# Editing a nanobody against a LytTR-type domain

The target is an HTH LytTR-type domain-containing protein from Arcticibacterium luteifluviistationis.

Target sequence: MKILNQPKFLNQTEPSMISHLQASSNYTVLTMKNGKKLISAYHLKTFEILFSDEDFIRINRANLVNSSFIKRTVLSDHGIYIQLKNKEEILIPRRRKAMLQEKYPNLFTTSQTTL

Starting nanobody, numbered sequentially along the chain: QVQLVESGGGSVQAGGSLRLSCAASGKNLLPYIIGWFRQAPGKEREGVAALLLHVGEPYYADSVKGRFTVSLDNAKNTVYLQMNSLKPEDTALYYCAAFRPFGSSSNWLDRVEYWGQGTQVTVSA

Backbone model:
Amino acid sequence: MKILNQPKFLNQTEPSMISHLQASSNYTVLTMKNGKKLISAYHLKTFEILFSDEDFIRINRANLVNSSFIKRTVLSDHGIYIQLKNKEEILIPRRRKAMLQEKYPNLFTTSQTTL
Amino acid sequence: QVQLVESGGGSVQAGGSLRLSCAASGKNLLPYIIGWFRQAPGKEREGVAALLLHVGEPYYADSVKGRFTVSLDNAKNTVYLQMNSLKPEDTALYYCAAFRPFGSSSNWLDRVEYWGQGTQVTVSA
């Protein structure tokens, strides 16, 4: 069976292998859980839709994160951010906090140390 | 659940045209590729053409490129396969299928989550 011409990066990629996706100018950078990076010409919004049945959370305009890769949510003097298992930090914008808290209440509980 | 209903099959002479329809219904169709596979007697089922619904990006097998066109009517959630310049070799049972654009297998047949029941296309010399 010959496969149709399809985007090669999505071929052989399971959503569970992805830690997070980041918008970068005209591209989306996919960071795998093993640290490898893939680049796609699809906009981040496209991935949000493609992974709508997966456990991904749109944290801000530039970041879509696999909930399984979130270590904790941190309150600091400079705001609220998500800390990933690779120690990267992603800011939760103040205007998005209410929506994220309503949609993903477990993200903001003090008992939640990993996701 | 996604349900797929094909229509538009039939008999034509070589050089003729047919348009197949695949009416899709269900929850959250946008993550899916909806496409067409075909199976001729005595042969394995093969991919023909497909459309990534959210982006509208089409994909074609080399054997049909330039002759077949896949398209979407968003209002009806219906994917069309316009088949032009038909050849006897295009004779097959055509199936609509839905699958995701990601997964561990490079073979789209292995990724199919939903099948239609098929519609026959017969092209006479």
């Amino acid at each position: 069976m010959k496969i149709l011409n399809q985007p090669k990066f999505l071929n052989q990629t399971e959503p569970s292998m992805i830690s997070h996706l980041q918008a970068s100018s005209n591209y989306t950078v996919l960071t795998m859980k093993n640290g490898k990076k893939l680049i796609s010409a699809y906009h981040l919004k496209t991935f949000e839709i493609l992974f709508s049945d997966e456990d991904f959370i749109r944290i801000n305009r530039a970041n879509l994160v696999n909930s399984s890769f979130i270590k904790r949510t941190v309150l600091s003097d400079h705001g609220i951010y998500i800390q990933l298992k690779n120690k990267e930090e992603i800011l939760i914008p103040r205007r998005r906090k209410a929506m994220l808290q309503e949609k993903y209440p477990n993200l903001f509980t003090t008992s939640q140390t990993t996701l | 659940q996604v349900q797929l209903v094909e229509s538009g099959g039939g008999s034509v002479q070589a050089g003729g045209s047919l348009r197949l329809s695949c009416a899709a219904s269900g929850k959250n169709l946008l993550p899916y590729i909806i496409g067409w596979f075909r199976q001729a007697p005595g042969k394995e089922r093969e991919g023909v053409a497909a459309l990534l619904l959210h982006v509208g990006e089409p994909y074609y097998a080399d054997s049909v490129k330039g002759r077949f066109t896949v398209s979407l009517d968003n209002a009806k959630n219906t994917v069309y396969l316009q088949m032009n310049s038909l050849k006897p070799e295009d004779t097959a049972l055509y199936y609509c299928a839905a699958f995701r654009p990601f997964g561990s297998s490079s073979n789209w047949l292995d990724r199919v989550e939903y099948w239609g029941q098929g519609t026959q296309v017969t092209v006479s010399a």

All structures and outcomes here are computed, not measured by experiment.

## Trial 1

Problem: In the nanobody, CDR2's Y59 lies against target N5, Q6 and P7, while CDR3's W108 touches target L4 and hydrogen-bonds to target Q6. What do Y59G and W108K do?

Solution: Predicted affinity falls, with no reliable pose. Removing two aromatic rings may leave this target loop unsupported, though their effects cannot be separated here.

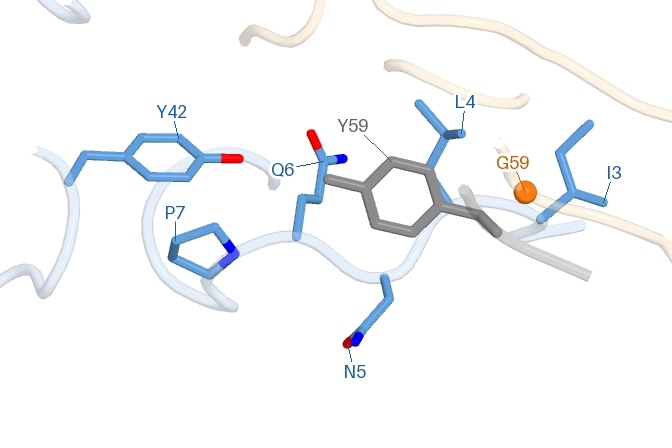
Y59G near target N5, Q6 and P7, with the old side chain gray, the new one orange and target residues blue. These views use one predicted model apiece and draw its polar contacts as dashes; the discussion ignores those that don't recur across predictions.

## Trial 2

Problem: What if Y59T alone replaces the ring beside target N5, Q6 and P7?

Solution: The modelled interaction gets weaker and placement is uncertain. Threonine keeps a hydroxyl but probably lacks tyrosine's reach and flat surface.

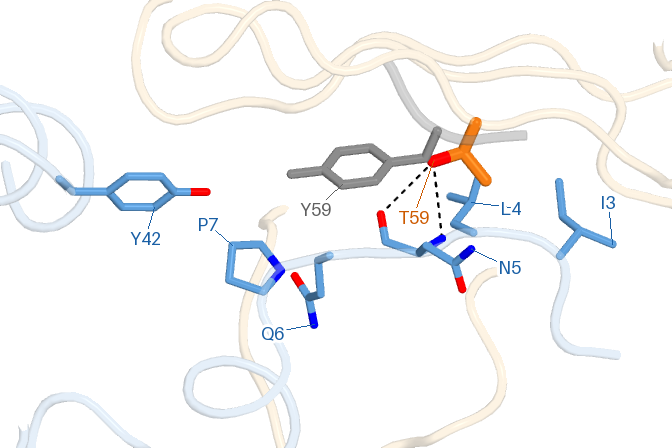
Y59T near target N5, Q6 and P7.

## Trial 3

Problem: V55 in CDR2 grazes target T46, and P101 in CDR3 rests on target L10 and L50. How do V55K and P101E fare?

Solution: Predicted affinity falls, leaving no dependable pose. Charge between two leucines could be costly, but the lysine may also contribute.

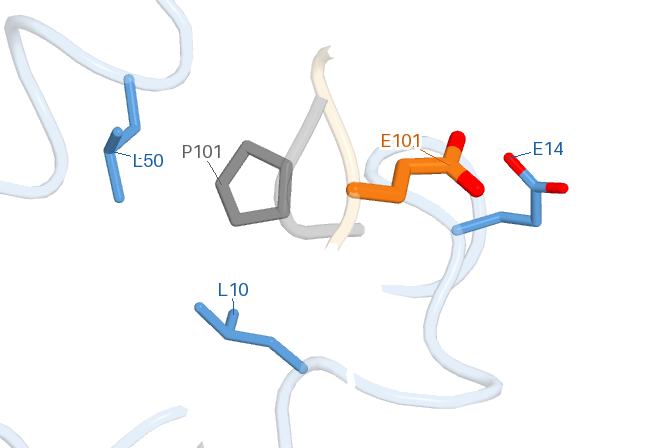
P101E overlaid on the earlier pose, near target L10 and L50.

## Trial 4

Problem: CDR2's E57 hydrogen-bonds to target Y42, and CDR3's F102 sits against target P15 and F51. What follows from E57K and F102V?

Solution: The modelled interaction gets weaker, and its geometry is unresolved. Lysine cannot accept a hydrogen bond and valine fills less space, so either could be responsible.

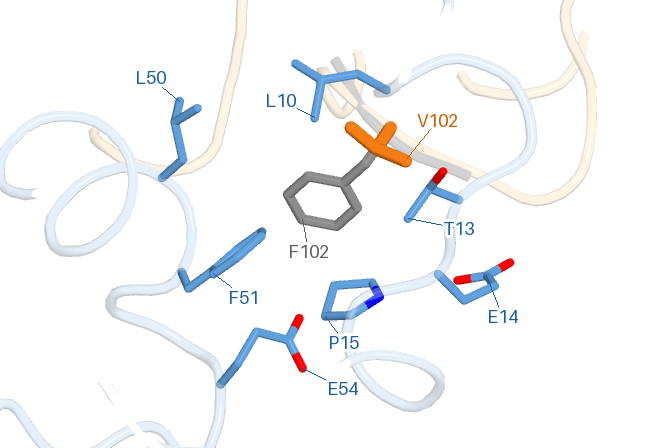
F102V overlaid on the earlier pose, near target P15 and F51.

## Trial 5

Problem: P31 in CDR1 touches target L50, while G103 in CDR3 forms backbone-to-backbone hydrogen bonds with target Q12 and T13. What about P31Q with G103N?

Solution: Predicted affinity falls, without a settled pose. Glutamine may suit the leucine poorly, or asparagine may hinder the close backbone approach.

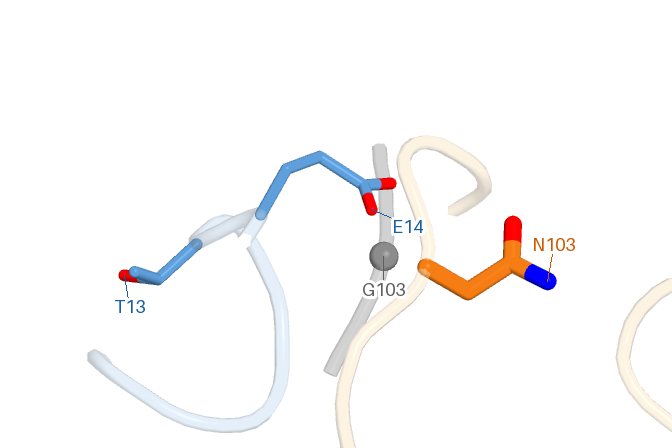
G103N near target T13 and E14.

## Trial 6

Problem: W108 meets target L4 and Q6. Does W108S alone matter?

Solution: Predicted affinity is about unchanged, and the start remains the running best. S108 has no lasting target contact. Hydrogen bonds from binder G103 to target Q12 and binder R111 to target Q6 disappear, while binder S106 settles against target Q12. The tryptophan seems dispensable here.

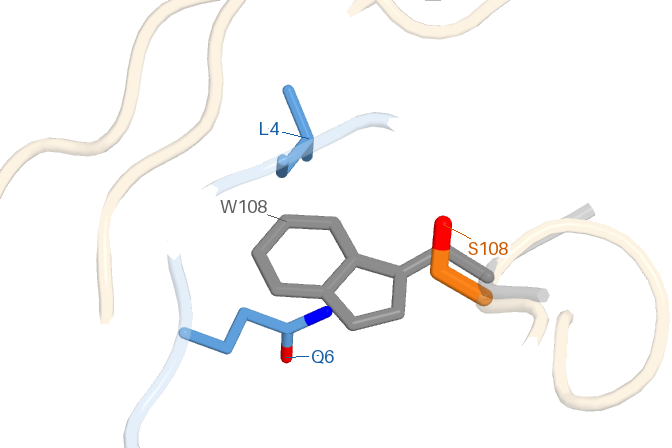
W108S near target L4 and Q6.

## Trial 7

Problem: What happens when F102E puts an acid where the ring meets target P15 and F51?

Solution: The modelled interaction gets weaker, with no trustworthy placement. This hydrophobic patch probably needs a large nonpolar partner and cannot compensate a charge for lost water.

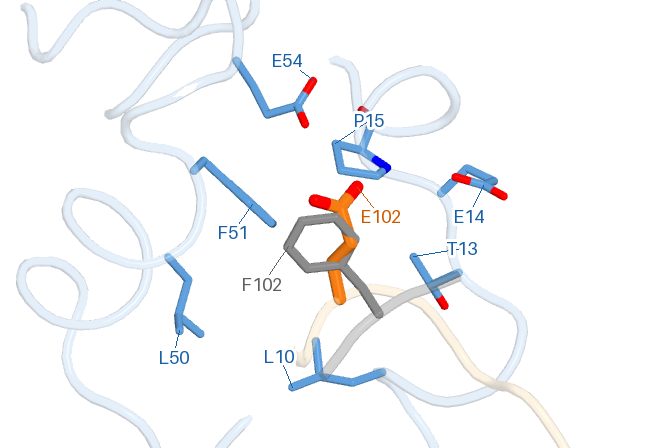
F102E overlaid on the earlier pose, near target P15, F51 and E54.

## Trial 8

Problem: Y59 covers target N5, Q6 and P7, and CDR3's S106 brushes target I3, Q6, N11 and Q12. What do Y59W and S106K bring?

Solution: Predicted affinity falls and the pose is uncertain. Tyrosine's particular shape and hydroxyl may matter, although the added lysine confounds that reading.

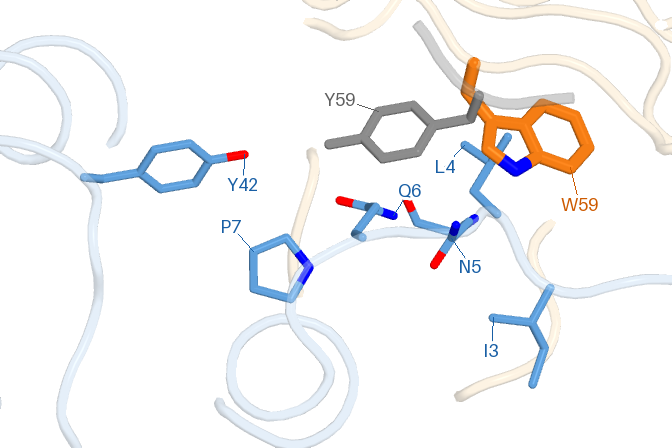
Y59W near target N5, Q6 and P7.

## Trial 9

Problem: R100 in CDR3 forms a salt bridge with target E54. What does R100G change?

Solution: The modelled interaction gets weaker, and no clear pose emerges. Glycine removes the charge pair and may also loosen CDR3.

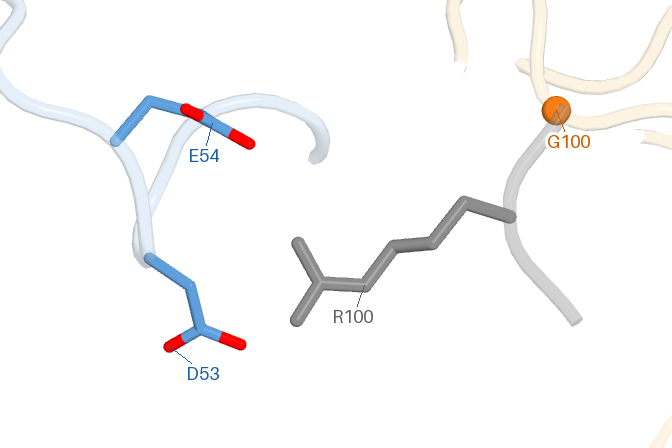
R100G near target D53 and E54.

## Trial 10

Problem: CDR1's N28 hydrogen-bonds to target S52 and D53, while CDR3's N107 skims target I3. How do N28D and N107T perform?

Solution: Predicted affinity falls, with placement unresolved. Aspartate may repel target D53, though the threonine's share is unknown.

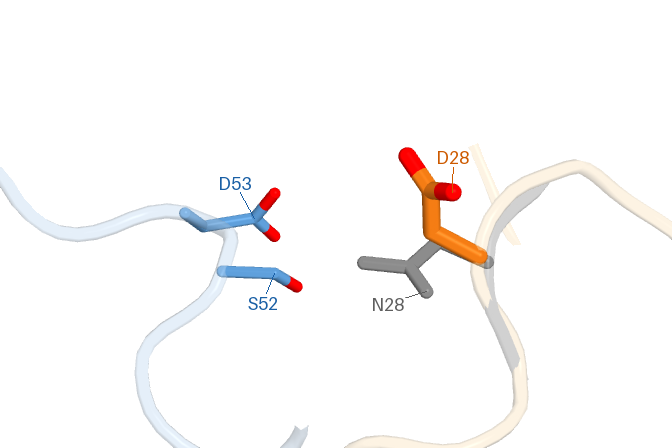
N28D near target S52 and D53.

## Trial 11

Problem: R111 in CDR3 hydrogen-bonds to target Q6. What is the effect of R111Q?

Solution: The modelled interaction gets weaker and lacks a reliable pose. Arginine's length or charge may matter. That bond alone is a poor explanation, since trial 6 loses it harmlessly.

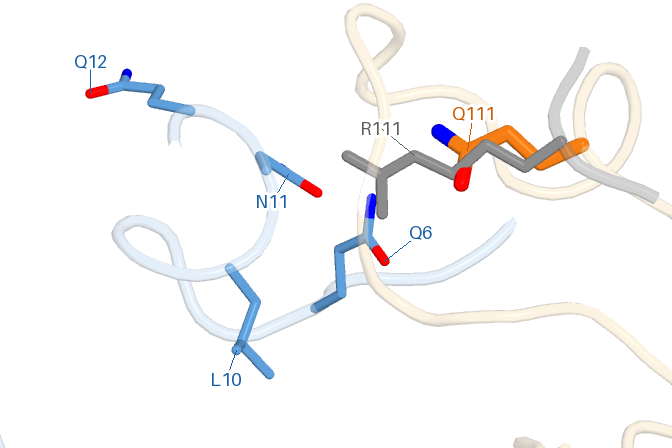
R111Q near target Q6 and N11.

## Trial 12

Problem: CDR2's A50 lightly touches target L4, and CDR3's S104 lies against target E14, sharing a backbone hydrogen bond. What comes of A50M and S104E?

Solution: Predicted affinity falls, and the complex is poorly defined. Two neighboring glutamates could repel, or methionine could crowd its surroundings.

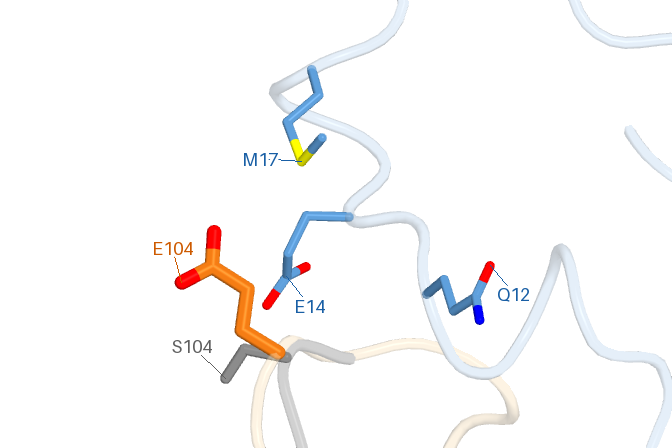
S104E near target Q12, E14 and M17.

## Trial 13

Problem: E57 bonds to target Y42, and F102 contacts target P15 and F51. What results from E57D with F102Q?

Solution: The modelled interaction gets weaker, without a dependable pose. This fits a need for a hydrophobic ring at binder position 102, but the shortened acid may share the blame.

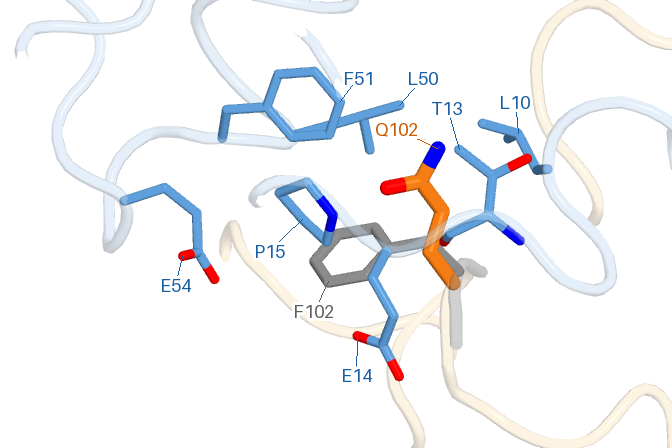
F102Q overlaid on the earlier pose, near target P15 and F51.

## Trial 14

Problem: P31 rests on L50 in a target helix. What does P31I do?

Solution: Predicted affinity rises, and this becomes the running best. I31 keeps that contact, binder R100 gains a hydrogen bond to the backbone of target L50, and binder N28 loses its bond to target D53. A branched hydrophobic side chain probably fits the leucine better, and removing proline may let CDR1 adjust.

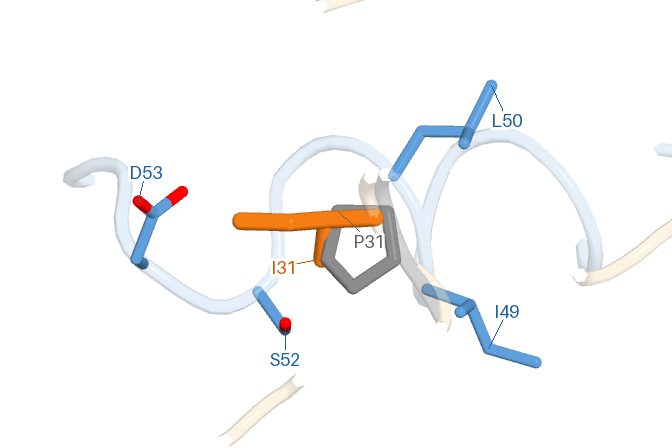
P31I near target I49 and L50.

## Trial 15

Problem: R100 now bonds to target L50's backbone and forms salt bridges with target D53 and E54. W108 still meets target L4 and Q6. What about R100F with W108G?

Solution: Predicted affinity falls sharply, leaving no credible pose. Phenylalanine can make none of arginine's polar bonds. Trials 6 and 9 make that the likelier cause, though W108G could add to it.

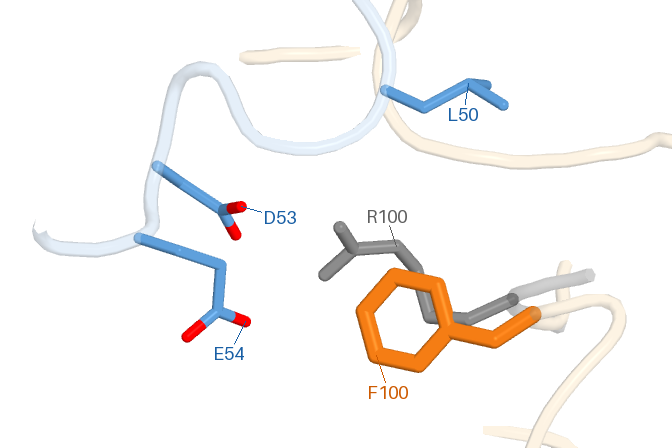
R100F overlaid on the earlier pose, near target L50, D53 and E54.

## Trial 16

Problem: E57 both lies against target Y42 and hydrogen-bonds to it. How does E57D fare alone?

Solution: The modelled interaction gets weaker. D57 keeps the bond but loses the packing, and binder N28 no longer bonds to target S52. The shorter side chain may cover the ring less well in this pose.

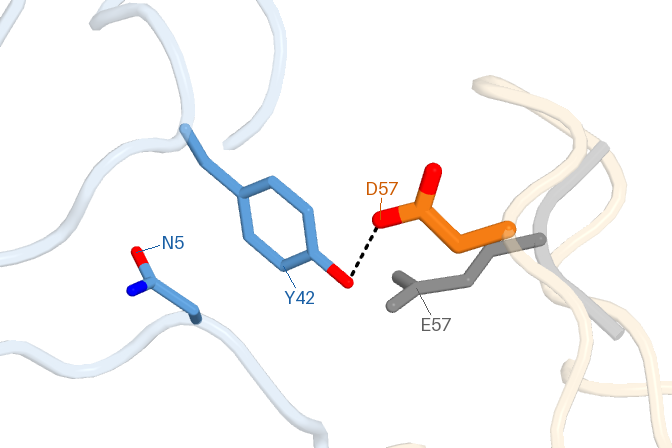
E57D near target N5 and Y42.

## Trial 17

Problem: I33 in CDR1 has no consistent target contact, while E57 still engages target Y42. What happens with I33A and E57D together?

Solution: Predicted affinity rises, and both edits enter the running best. The pose shifts, bringing target F9 against binder A33, L52 and F99. D57 both bonds to and lies against target Y42. Binder Y59 trades its bond to that tyrosine for one to target N5's backbone, and binder N28 loses its bond to target S52.

Since E57D alone is unfavorable, I33A appears decisive, probably by making room for the target's phenylalanine.

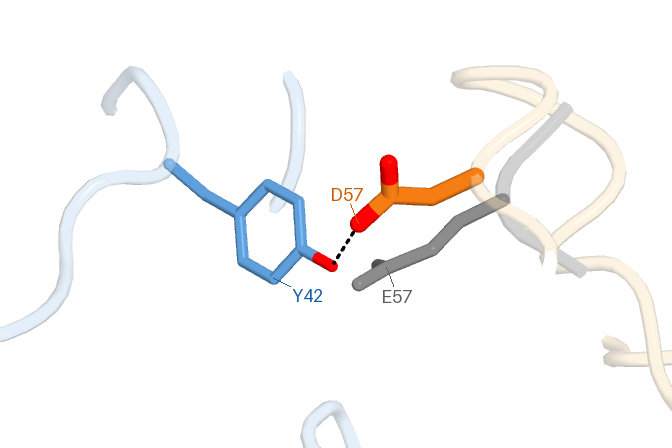
E57D near target Y42.

## Trial 18

Problem: CDR2's H54 leans on target T46 and I49, and CDR3's S105 just reaches target Q12. What do H54Y and S105G do?

Solution: The modelled interaction gets stronger, so the running best takes both edits. Each residue keeps the same partners, leaving the gain unexplained by contacts. Tyrosine may cover the helix better, or glycine may ease CDR3's conformation.

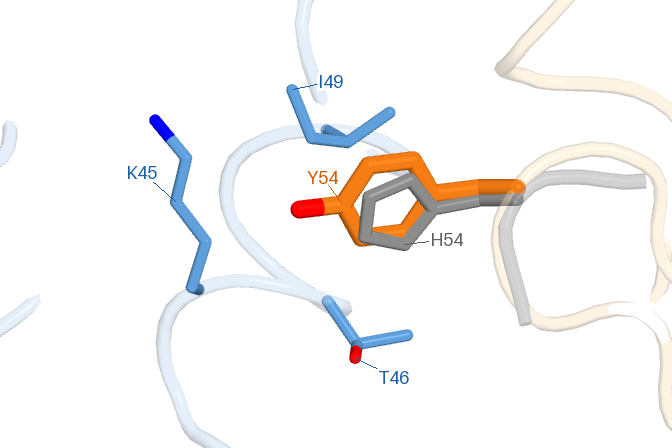
H54Y near target K45, T46 and I49.

## Trial 19

Problem: S106 now shares a backbone hydrogen bond with target Q6. What does S106V change?

Solution: Predicted affinity holds about level, and the edit is not carried forward. V106 keeps the bond and adds contact with target I3, which may be too peripheral to help.

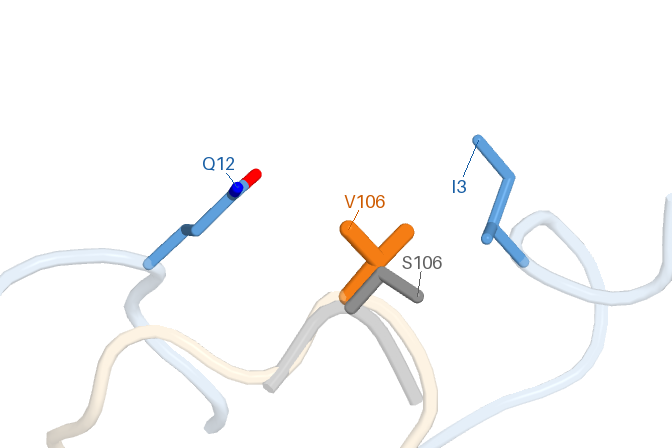
S106V near target I3 and Q12.

## What the predictions favor

The best design overall comes from trial 18. It carries P31I, I33A, H54Y, E57D and S105G, with a confidently modelled interface and far higher predicted affinity than the start.

Final sequence: QVQLVESGGGSVQAGGSLRLSCAASGKNLLIYAIGWFRQAPGKEREGVAALLLYVGDPYYADSVKGRFTVSLDNAKNTVYLQMNSLKPEDTALYYCAAFRPFGSGSNWLDRVEYWGQGTQVTVSA

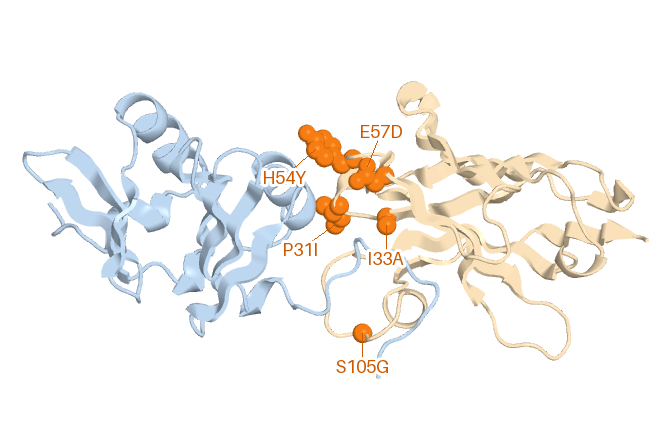
The whole final complex, with the target pale blue, the binder pale orange and side chains that differ from the start as orange spheres.

The predictions favor nonpolar surfaces against the target's hydrophobic patches. Binder F102 nestles among target P15, I18, L30, F47 and F51. Binder I31 and P101 cover target L50, and binder Y54 covers target T46 and I49. A small residue at binder position 33 appears to admit target F9.

Among polar contacts, they favor arginine at binder position 100, facing target D53 and E54, and tyrosine at 59, along target N5 to P7. Binder P101, G103 and S104 make backbone hydrogen bonds along target N11 to E14, and binder R111 bonds to target N11's backbone. Binder D57 bonds to target Y42, but is favored only alongside A33.

Binder positions 106 and 108 tolerate valine and serine, respectively. The predictions argue against a charge at 102, a small residue at 59, and giving up either R100 or R111. More tentatively, since the evidence comes from paired edits, they discourage acids at binder positions 28, 101 and 104.